Fitting a minibinder to a PTS EIIA domain

A methionine on a helix of the target lies amid the surface that the binder covers. The target is a PTS EIIA type-2 domain-containing protein from Lacticaseibacillus nasuensis, and the binder has 81 residues. Every structure and binding effect described here is a computational prediction, not a measurement.

Target sequence: MQILTTTMAGQTVQAAMTDLGRYFQEHAIIAEPAAFARAVAKREALGSTYIGAGIATPHYVAPGLTPTLVIARSQSPLAWPDGHTVHLCLVLVLPPGGADAQMIKLMTALADATWLQRLSTATLPVIQELIRQVMEG

Starting binder: SPFDKYDDFFNEATEAIAGFLNGRVLTFLYGILKDMVIVEFEELVEELGGEDEEKEEELKEEAEEVIEKMKEVLEELLKNQ

Predicted complex (target, then binder):
Amino acid sequence: MQILTTTMAGQTVQAAMTDLGRYFQEHAIIAEPAAFARAVAKREALGSTYIGAGIATPHYVAPGLTPTLVIARSQSPLAWPDGHTVHLCLVLVLPPGGADAQMIKLMTALADATWLQRLSTATLPVIQELIRQVMEG
Amino acid sequence: SPFDKYDDFFNEATEAIAGFLNGRVLTFLYGILKDMVIVEFEELVEELGGEDEEKEEELKEEAEEVIEKMKEVLEELLKNQ
């Protein structure tokens, strides 16, 4: 799985997801940034993607995508729809059938509150390496 | 069923996560797998081109069955939170 890092300048969840959509388009990860933003908003309306420690997991599934995890730090605290404050998004972009053993390893680490808390205070390069070590381990 | 792989994956992942019993991560995983079922169903229906309503209905029932099966497992695990 490709693991990338970026920052989001938007001061609201909607603005931050627009920033990510643009980032995905610029890197040829997603051709249509509006489709990404709409899908993430629709998913959040069904239930929060907040997983703890100021971290949320927006995700997007569509045909033909390269499996990608983007570690996105917000420059501003984001008021998530569920009332939590989010500073870090772990954004999965996946095709159908893109679930594999690396995803199980990632989910197991995310379920560990102590491990998750390490991400909340680390720099982007450190977060990227921590996630890579878990997935490749 | 072409969708059984998602239920198989969900069950394997929930066993791996069982010691943490983290409802937020389980719900996150369910959401991803449900979206994969839906997208794959849409692709398969598109390949039929409207030429086989019986097969289209069969695929719909199979997709719904897998999504519901995963949802039932998720709901049962969340009750233990």

That methionine is Met107. The binder's first helix runs beside the target's Ile104, while its second crosses Met107 and reaches the strand carrying His59 and Val61. Each round is compared with the reference, the best design so far, initially the starting binder. Mutated residues always belong to the binder, and the partners they touch to the target.

Round 1 changes Phe9 to Lys and Glu43 to Ala, which is predicted to reduce binding sharply. The Phe9 ring lies against Ala99, Asp100, Met103 and Ile104, whereas lysine reaches only Ala99. Ala43 also lets go of Pro63. Uncovering a largely nonpolar patch is a plausible cost, though either mutation could contribute.

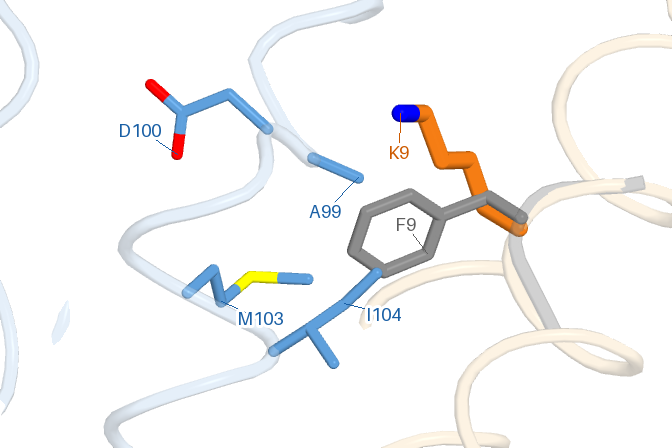
Phe9 to Lys beside the target's Ala99, Asp100, Met103 and Ile104, with the old side chain gray, the new one orange and target residues blue. In every panel, a dashed line is a polar contact in that particular model; a bond that most other predictions lack is treated as absent in the text.

Round 2 pairs Phe9 to Arg with Val39 to Phe, and the binder is predicted to be far looser. No reliable pose emerges. Arginine may suit the Phe9 patch poorly, and a ring may crowd the place where Val39 meets Val61, Ala62, Pro63 and Pro96.

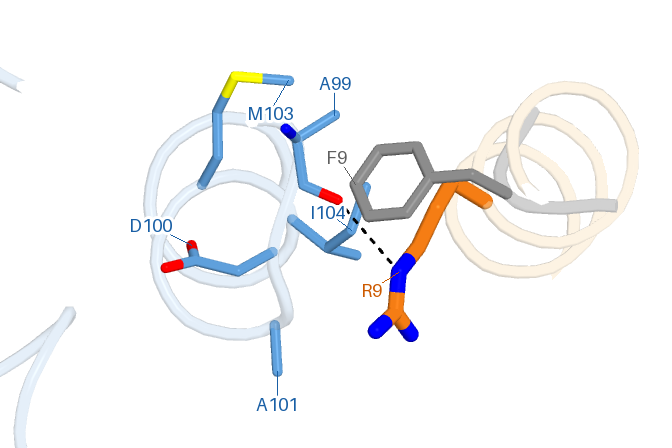
Phe9 to Arg, with the target's Ala99, Asp100, Met103 and Ile104.

In round 3, with Tyr6 to Leu and Phe9 to Asn, predicted binding trails the reference by a wide margin. The binder's placement is again uncertain. Leucine cannot reproduce the hydrogen bond from Tyr6 to the Gly97 backbone, and small, polar asparagine probably covers little of the Phe9 patch.

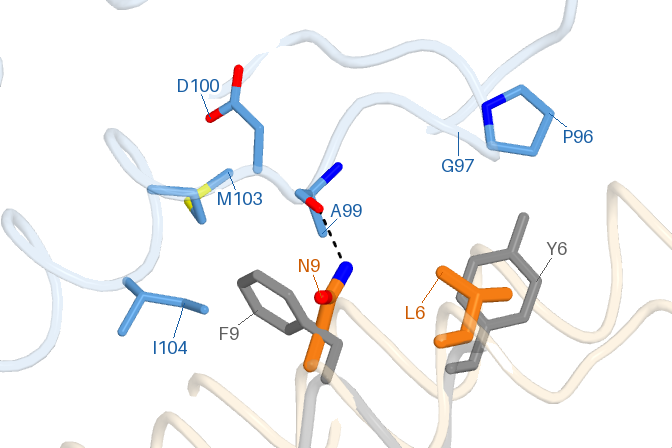
Phe9 to Asn and Tyr6 to Leu, near the target's Gly97, Ala99, Met103 and Ile104.

With Asn22 to Ser and Glu40 to His in round 4, binding is expected to stay level. Serine still touches Ala111 but loses the hydrogen bond to its backbone, suggesting that this bond is dispensable. Position 40 only grazes the target either way, and the binder's Tyr6 shifts its hydrogen bond from Gly97 to Pro96. The reference is unchanged.

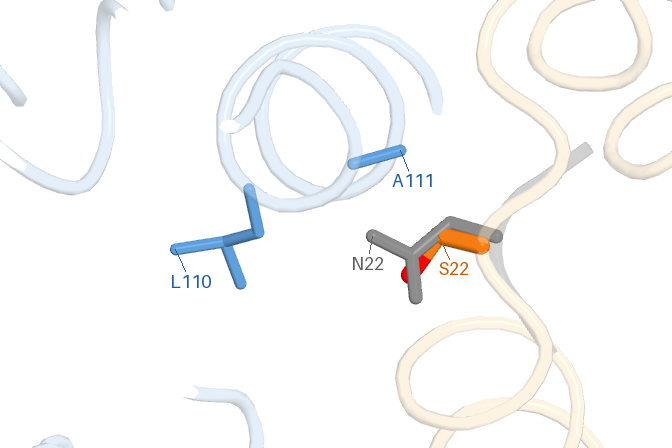
Asn22 to Ser, beside the target's Leu110 and Ala111.

Round 5 combines Tyr6 to Leu, Phe9 to Arg and Arg24 to Phe, and the predicted effect on affinity is strongly detrimental. Arg24 normally rests on Tyr50 and Ile51, but without a trustworthy pose we cannot tell whether a ring fits there. The accompanying loss of Tyr6 and Phe9 may be explanation enough.

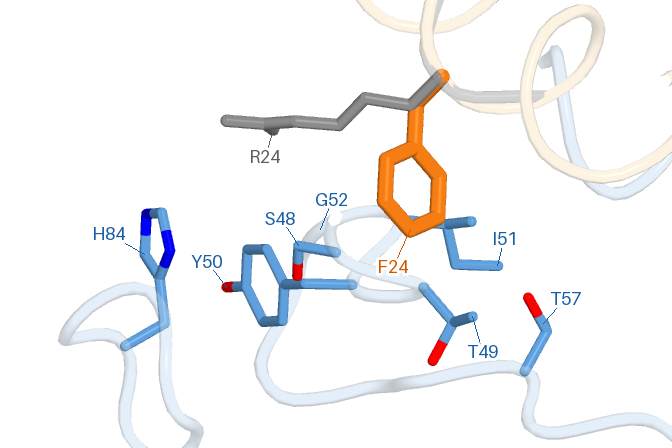
Arg24 to Phe, laid onto the earlier design's pose near the target's Tyr50 and Ile51.

If Ile17 to Trp and Val25 to Leu are applied, as in round 6, predicted binding stays flat. Leucine keeps valine's nonpolar contacts with Met107, Leu110 and Ala111. Tryptophan stays on Met107 and adds a hydrogen bond to Thr108, but the binder's Phe20 and Asn22 lose interactions around Ala111. Gains and losses may cancel, and neither mutation is kept.

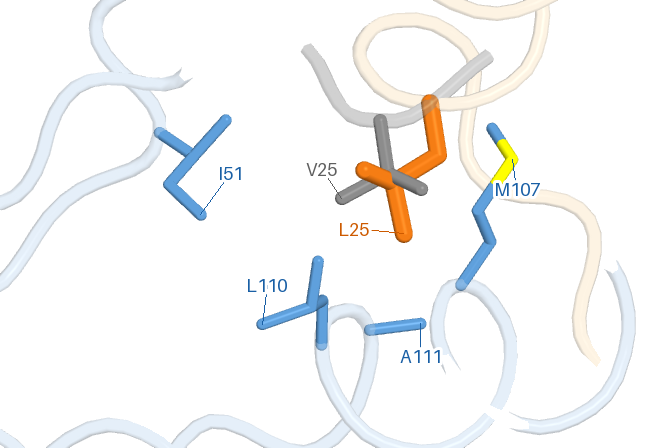
Val25 to Leu, among the target's Ile51, Met107, Leu110 and Ala111.

Round 7 brings Tyr6 to Arg and Phe9 to Leu, which greatly reduce predicted binding. Arginine still finds a backbone hydrogen bond, at Pro96, but leucine retains only Ala99. Being hydrophobic seems insufficient at position 9, where the breadth of the ring may matter too.

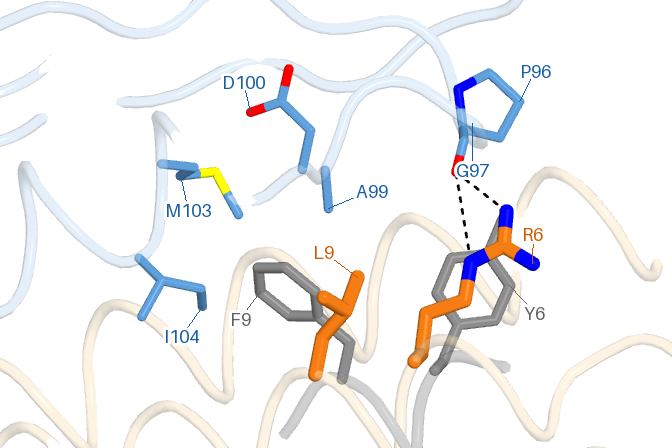
Phe9 to Leu and Tyr6 to Arg, with the target's Pro96, Gly97, Ala99, Met103 and Ile104.

Round 8 takes Glu12 to Trp, Arg24 to Glu and Val25 to Trp, giving a binder predicted to be much looser. Each keeps its old partners, and Trp25 even adds a hydrogen bond to the Met107 backbone. However, the binder's Ile17 leaves Met107 and its Asn22 leaves Ala111. The bulky indole at 25 may push these neighbors away, although the charge reversal at 24 could also matter.

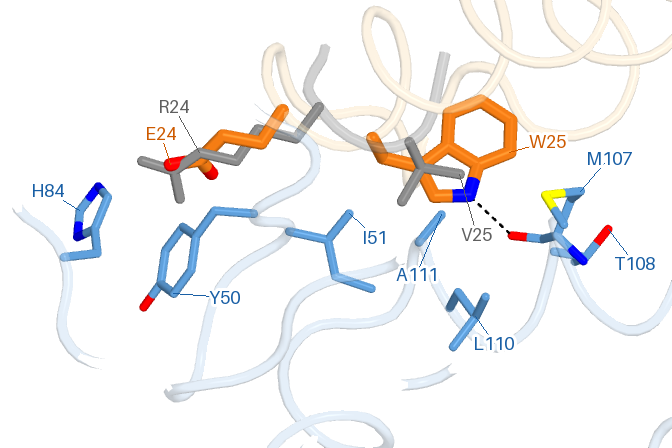
Val25 to Trp and Arg24 to Glu, near the target's Tyr50, Ile51, Met107 and Ala111.

In round 9, with Phe20 to Lys and Glu40 to Asn, predicted binding surpasses that of the reference. Phe20 lies against Thr108, Ala111 and Asp112, while lysine merely brushes Ala111, and position 40 remains peripheral. The binder's Ile17 picks up Thr108, and its Tyr6 switches to Pro96. These contacts do not clearly explain the gain, though a positive charge near Asp112 may help. Both mutations enter the reference.

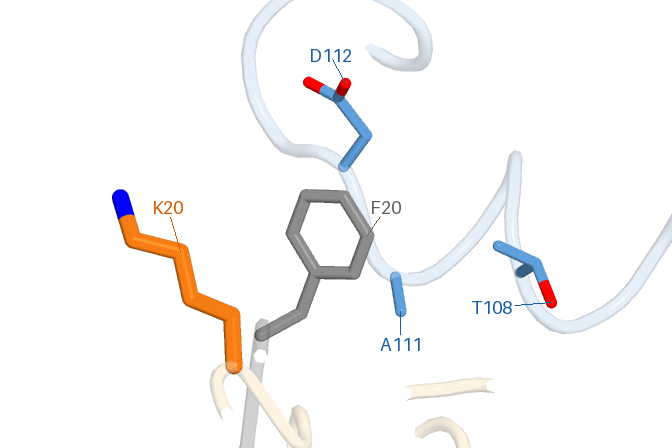
Phe20 to Lys, beside the target's Thr108, Ala111 and Asp112.

With Ala16 to Glu, Val25 to Glu and Glu43 to His in round 10, binding is expected to decrease steeply. The variant has no dependable pose. Glutamate at 25 is a natural suspect, since burying a charge against Met107 and Leu110 would cost it favorable contact with water, but the other mutations cannot be cleared.

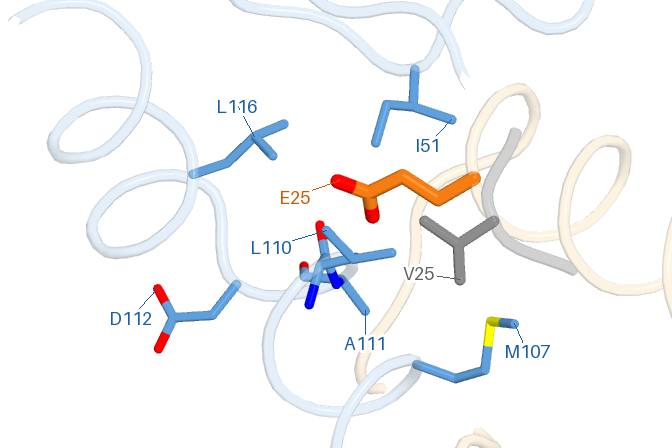
Val25 to Glu, laid onto the earlier design's pose near the target's Met107, Leu110 and Ala111.

Round 11 changes Phe9 to Ile, Ala13 to Arg and Ile17 to Leu, with a strongly detrimental predicted effect. Ile9 only skims Ala99 and Ile104, and Leu17 holds Thr108 but loses Met107. Arg13 gains a hydrogen bond to Thr108, which apparently cannot make up for the thinner nonpolar contact.

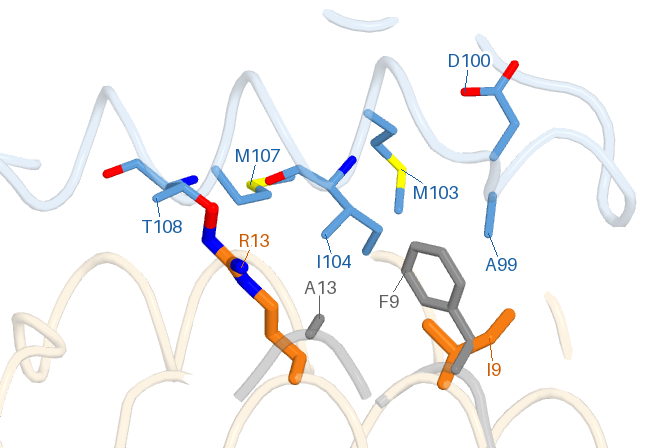
Phe9 to Ile and Ala13 to Arg, along the target's Ala99, Met103, Ile104 and Thr108.

If Ala13 to Lys and Val25 to Met are applied, in round 12, predicted binding goes down. Lysine stays on Ile104, and methionine trades Leu110 for Ile51. The binder's Ile17 moves from Met107 and Thr108 to Ile104, which its Glu12 leaves. The longer side chains may be disturbing how the first helix sits.

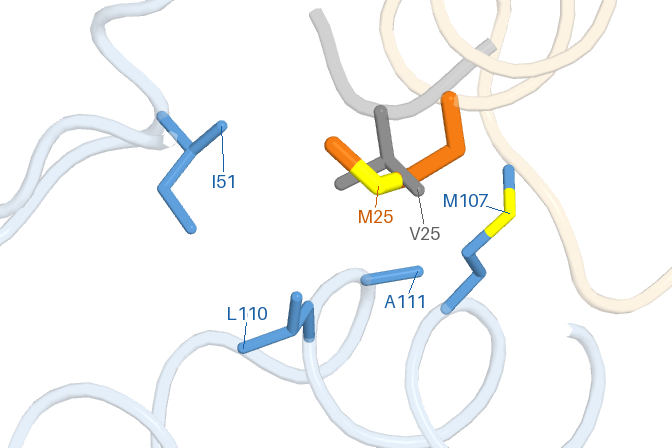
Val25 to Met, among the target's Ile51, Met107, Leu110 and Ala111.

Round 13 tries Ala13 to Ile, Met36 to Glu and Asn40 to Glu, which are predicted to reduce binding severely. Met36 nestles against Val61, Leu94 and the loop from Pro96 to Ala99. Glutamate hydrogen bonds to that loop's backbone but gives up Leu94, probably a poor exchange in a partly nonpolar hollow. Ile13 reaches Met107 as the binder's Ile17 loses it, so crowding may contribute.

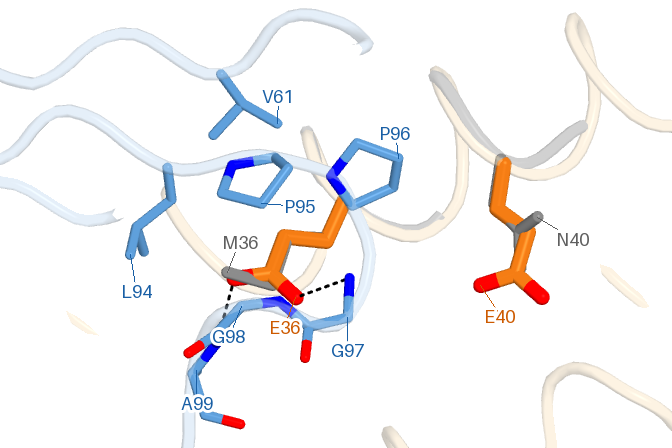
Met36 to Glu and Asn40 to Glu, near the target's Val61, Leu94 and Pro96 to Ala99.

Round 14 pairs Tyr6 to Glu with Glu43 to Gln, and the binder is predicted to be far looser. Glutamine preserves the Pro63 contact, but Glu6 loses tyrosine's hydrogen bond and contact with Pro96 and hardly reaches Gly97. The binder's Leu29 also leaves Met107. Position 6 is the likelier cause, though the lost charge at 43 may count.

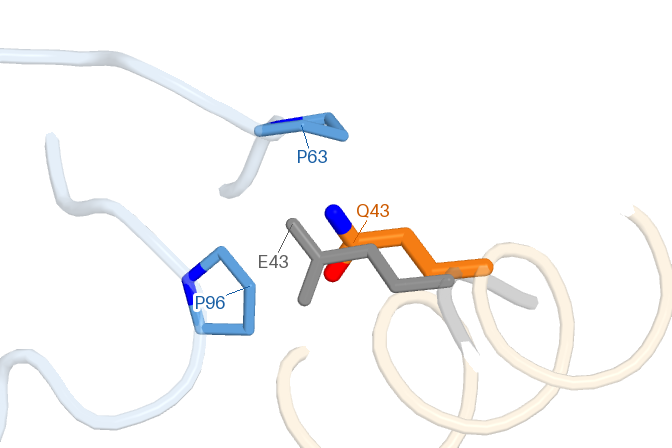
Glu43 to Gln, with the target's Pro63 and Pro96.

In round 15, with Leu21 to Lys, Phe28 to Gln and Lys79 to Ala, predicted binding exceeds that of the reference. Phe28 contacts Thr57, His59, Leu92, Met107 and Leu110. Glutamine instead hydrogen bonds to the target's Arg43 and Ser48 backbone and rests against Thr49, so an amide seems well matched to this polar corner. The binder's Lys20 settles against Ala111 and Asp112, and its Asn22 regains the Ala111 hydrogen bond lost in round 9. Positions 21 and 79 make no lasting target contact, but could act indirectly. All three mutations are carried forward.

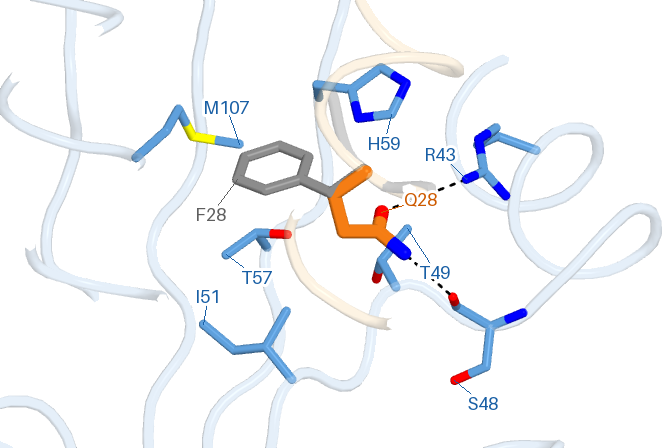
Phe28 to Gln, with the target's Arg43, Ser48, Thr49, Thr57, His59 and Met107.

With Ala16 to Pro, Asp35 to Ala and Val45 to Ala in round 16, binding is expected to remain level. Ala35 keeps Val61 but loses aspartate's hydrogen bond to His59, so that bond appears optional. Position 16 stays at the fringe and position 45 off the interface. None of these is kept.

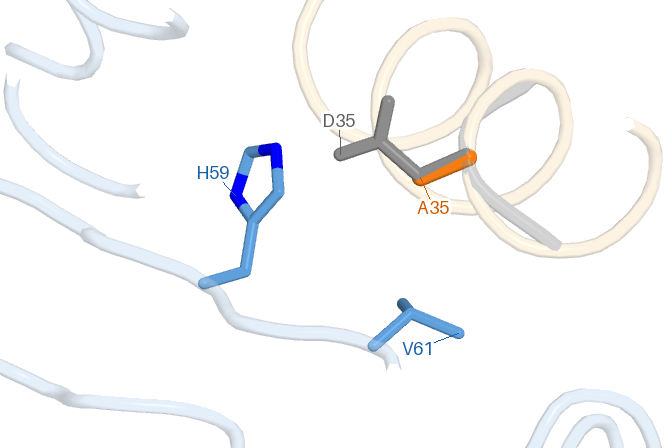
Asp35 to Ala, beside the target's His59 and Val61.

The best design is therefore that of round 15, carrying Phe20 to Lys, Leu21 to Lys, Phe28 to Gln, Glu40 to Asn and Lys79 to Ala. It is predicted to bind better than the start, with a confidently modelled interface in which its Lys20 forms a salt bridge with the target's Asp112.

Final binder: SPFDKYDDFFNEATEAIAGKKNGRVLTQLYGILKDMVIVNFEELVEELGGEDEEKEEELKEEAEEVIEKMKEVLEELLANQ

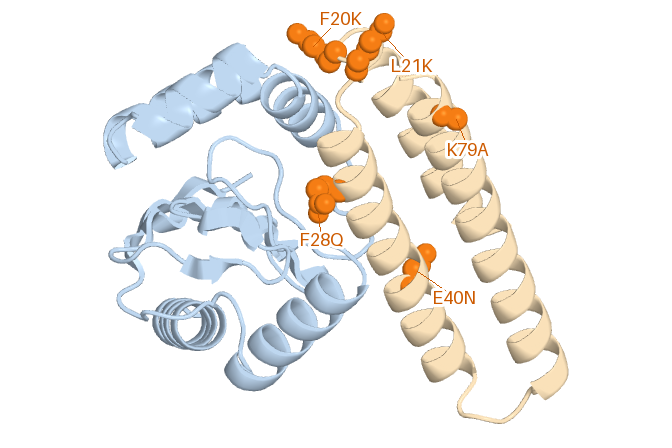
The whole final complex, with the target pale blue, the binder pale orange and side chains that differ from the start as orange spheres.

What does this target want? Since no mutation is tested alone, each preference is an inference. The predictions favor aromatic residues on the binder's first helix: Phe9 over Met103 and Ile104, and Tyr6 at the Pro96 loop. They favor a small Ala13 facing Ile104, and nonpolar Ile17 and Val25 around Met107, with leucine tolerated at 25. Met36 and Val39 are best kept against the Val61 strand, and Glu43 beside Pro63. Polar side chains are favored where the target offers partners, with Gln28 toward its Arg43 and Ser48, and Lys20 near its Asp112.

The predictions argue against replacing Phe9, even with an aliphatic residue, against enlarging position 13, and against tryptophan, methionine or a charge at 25. They also discourage trading nonpolar contact for extra hydrogen bonds around binder positions 9, 17 and 36.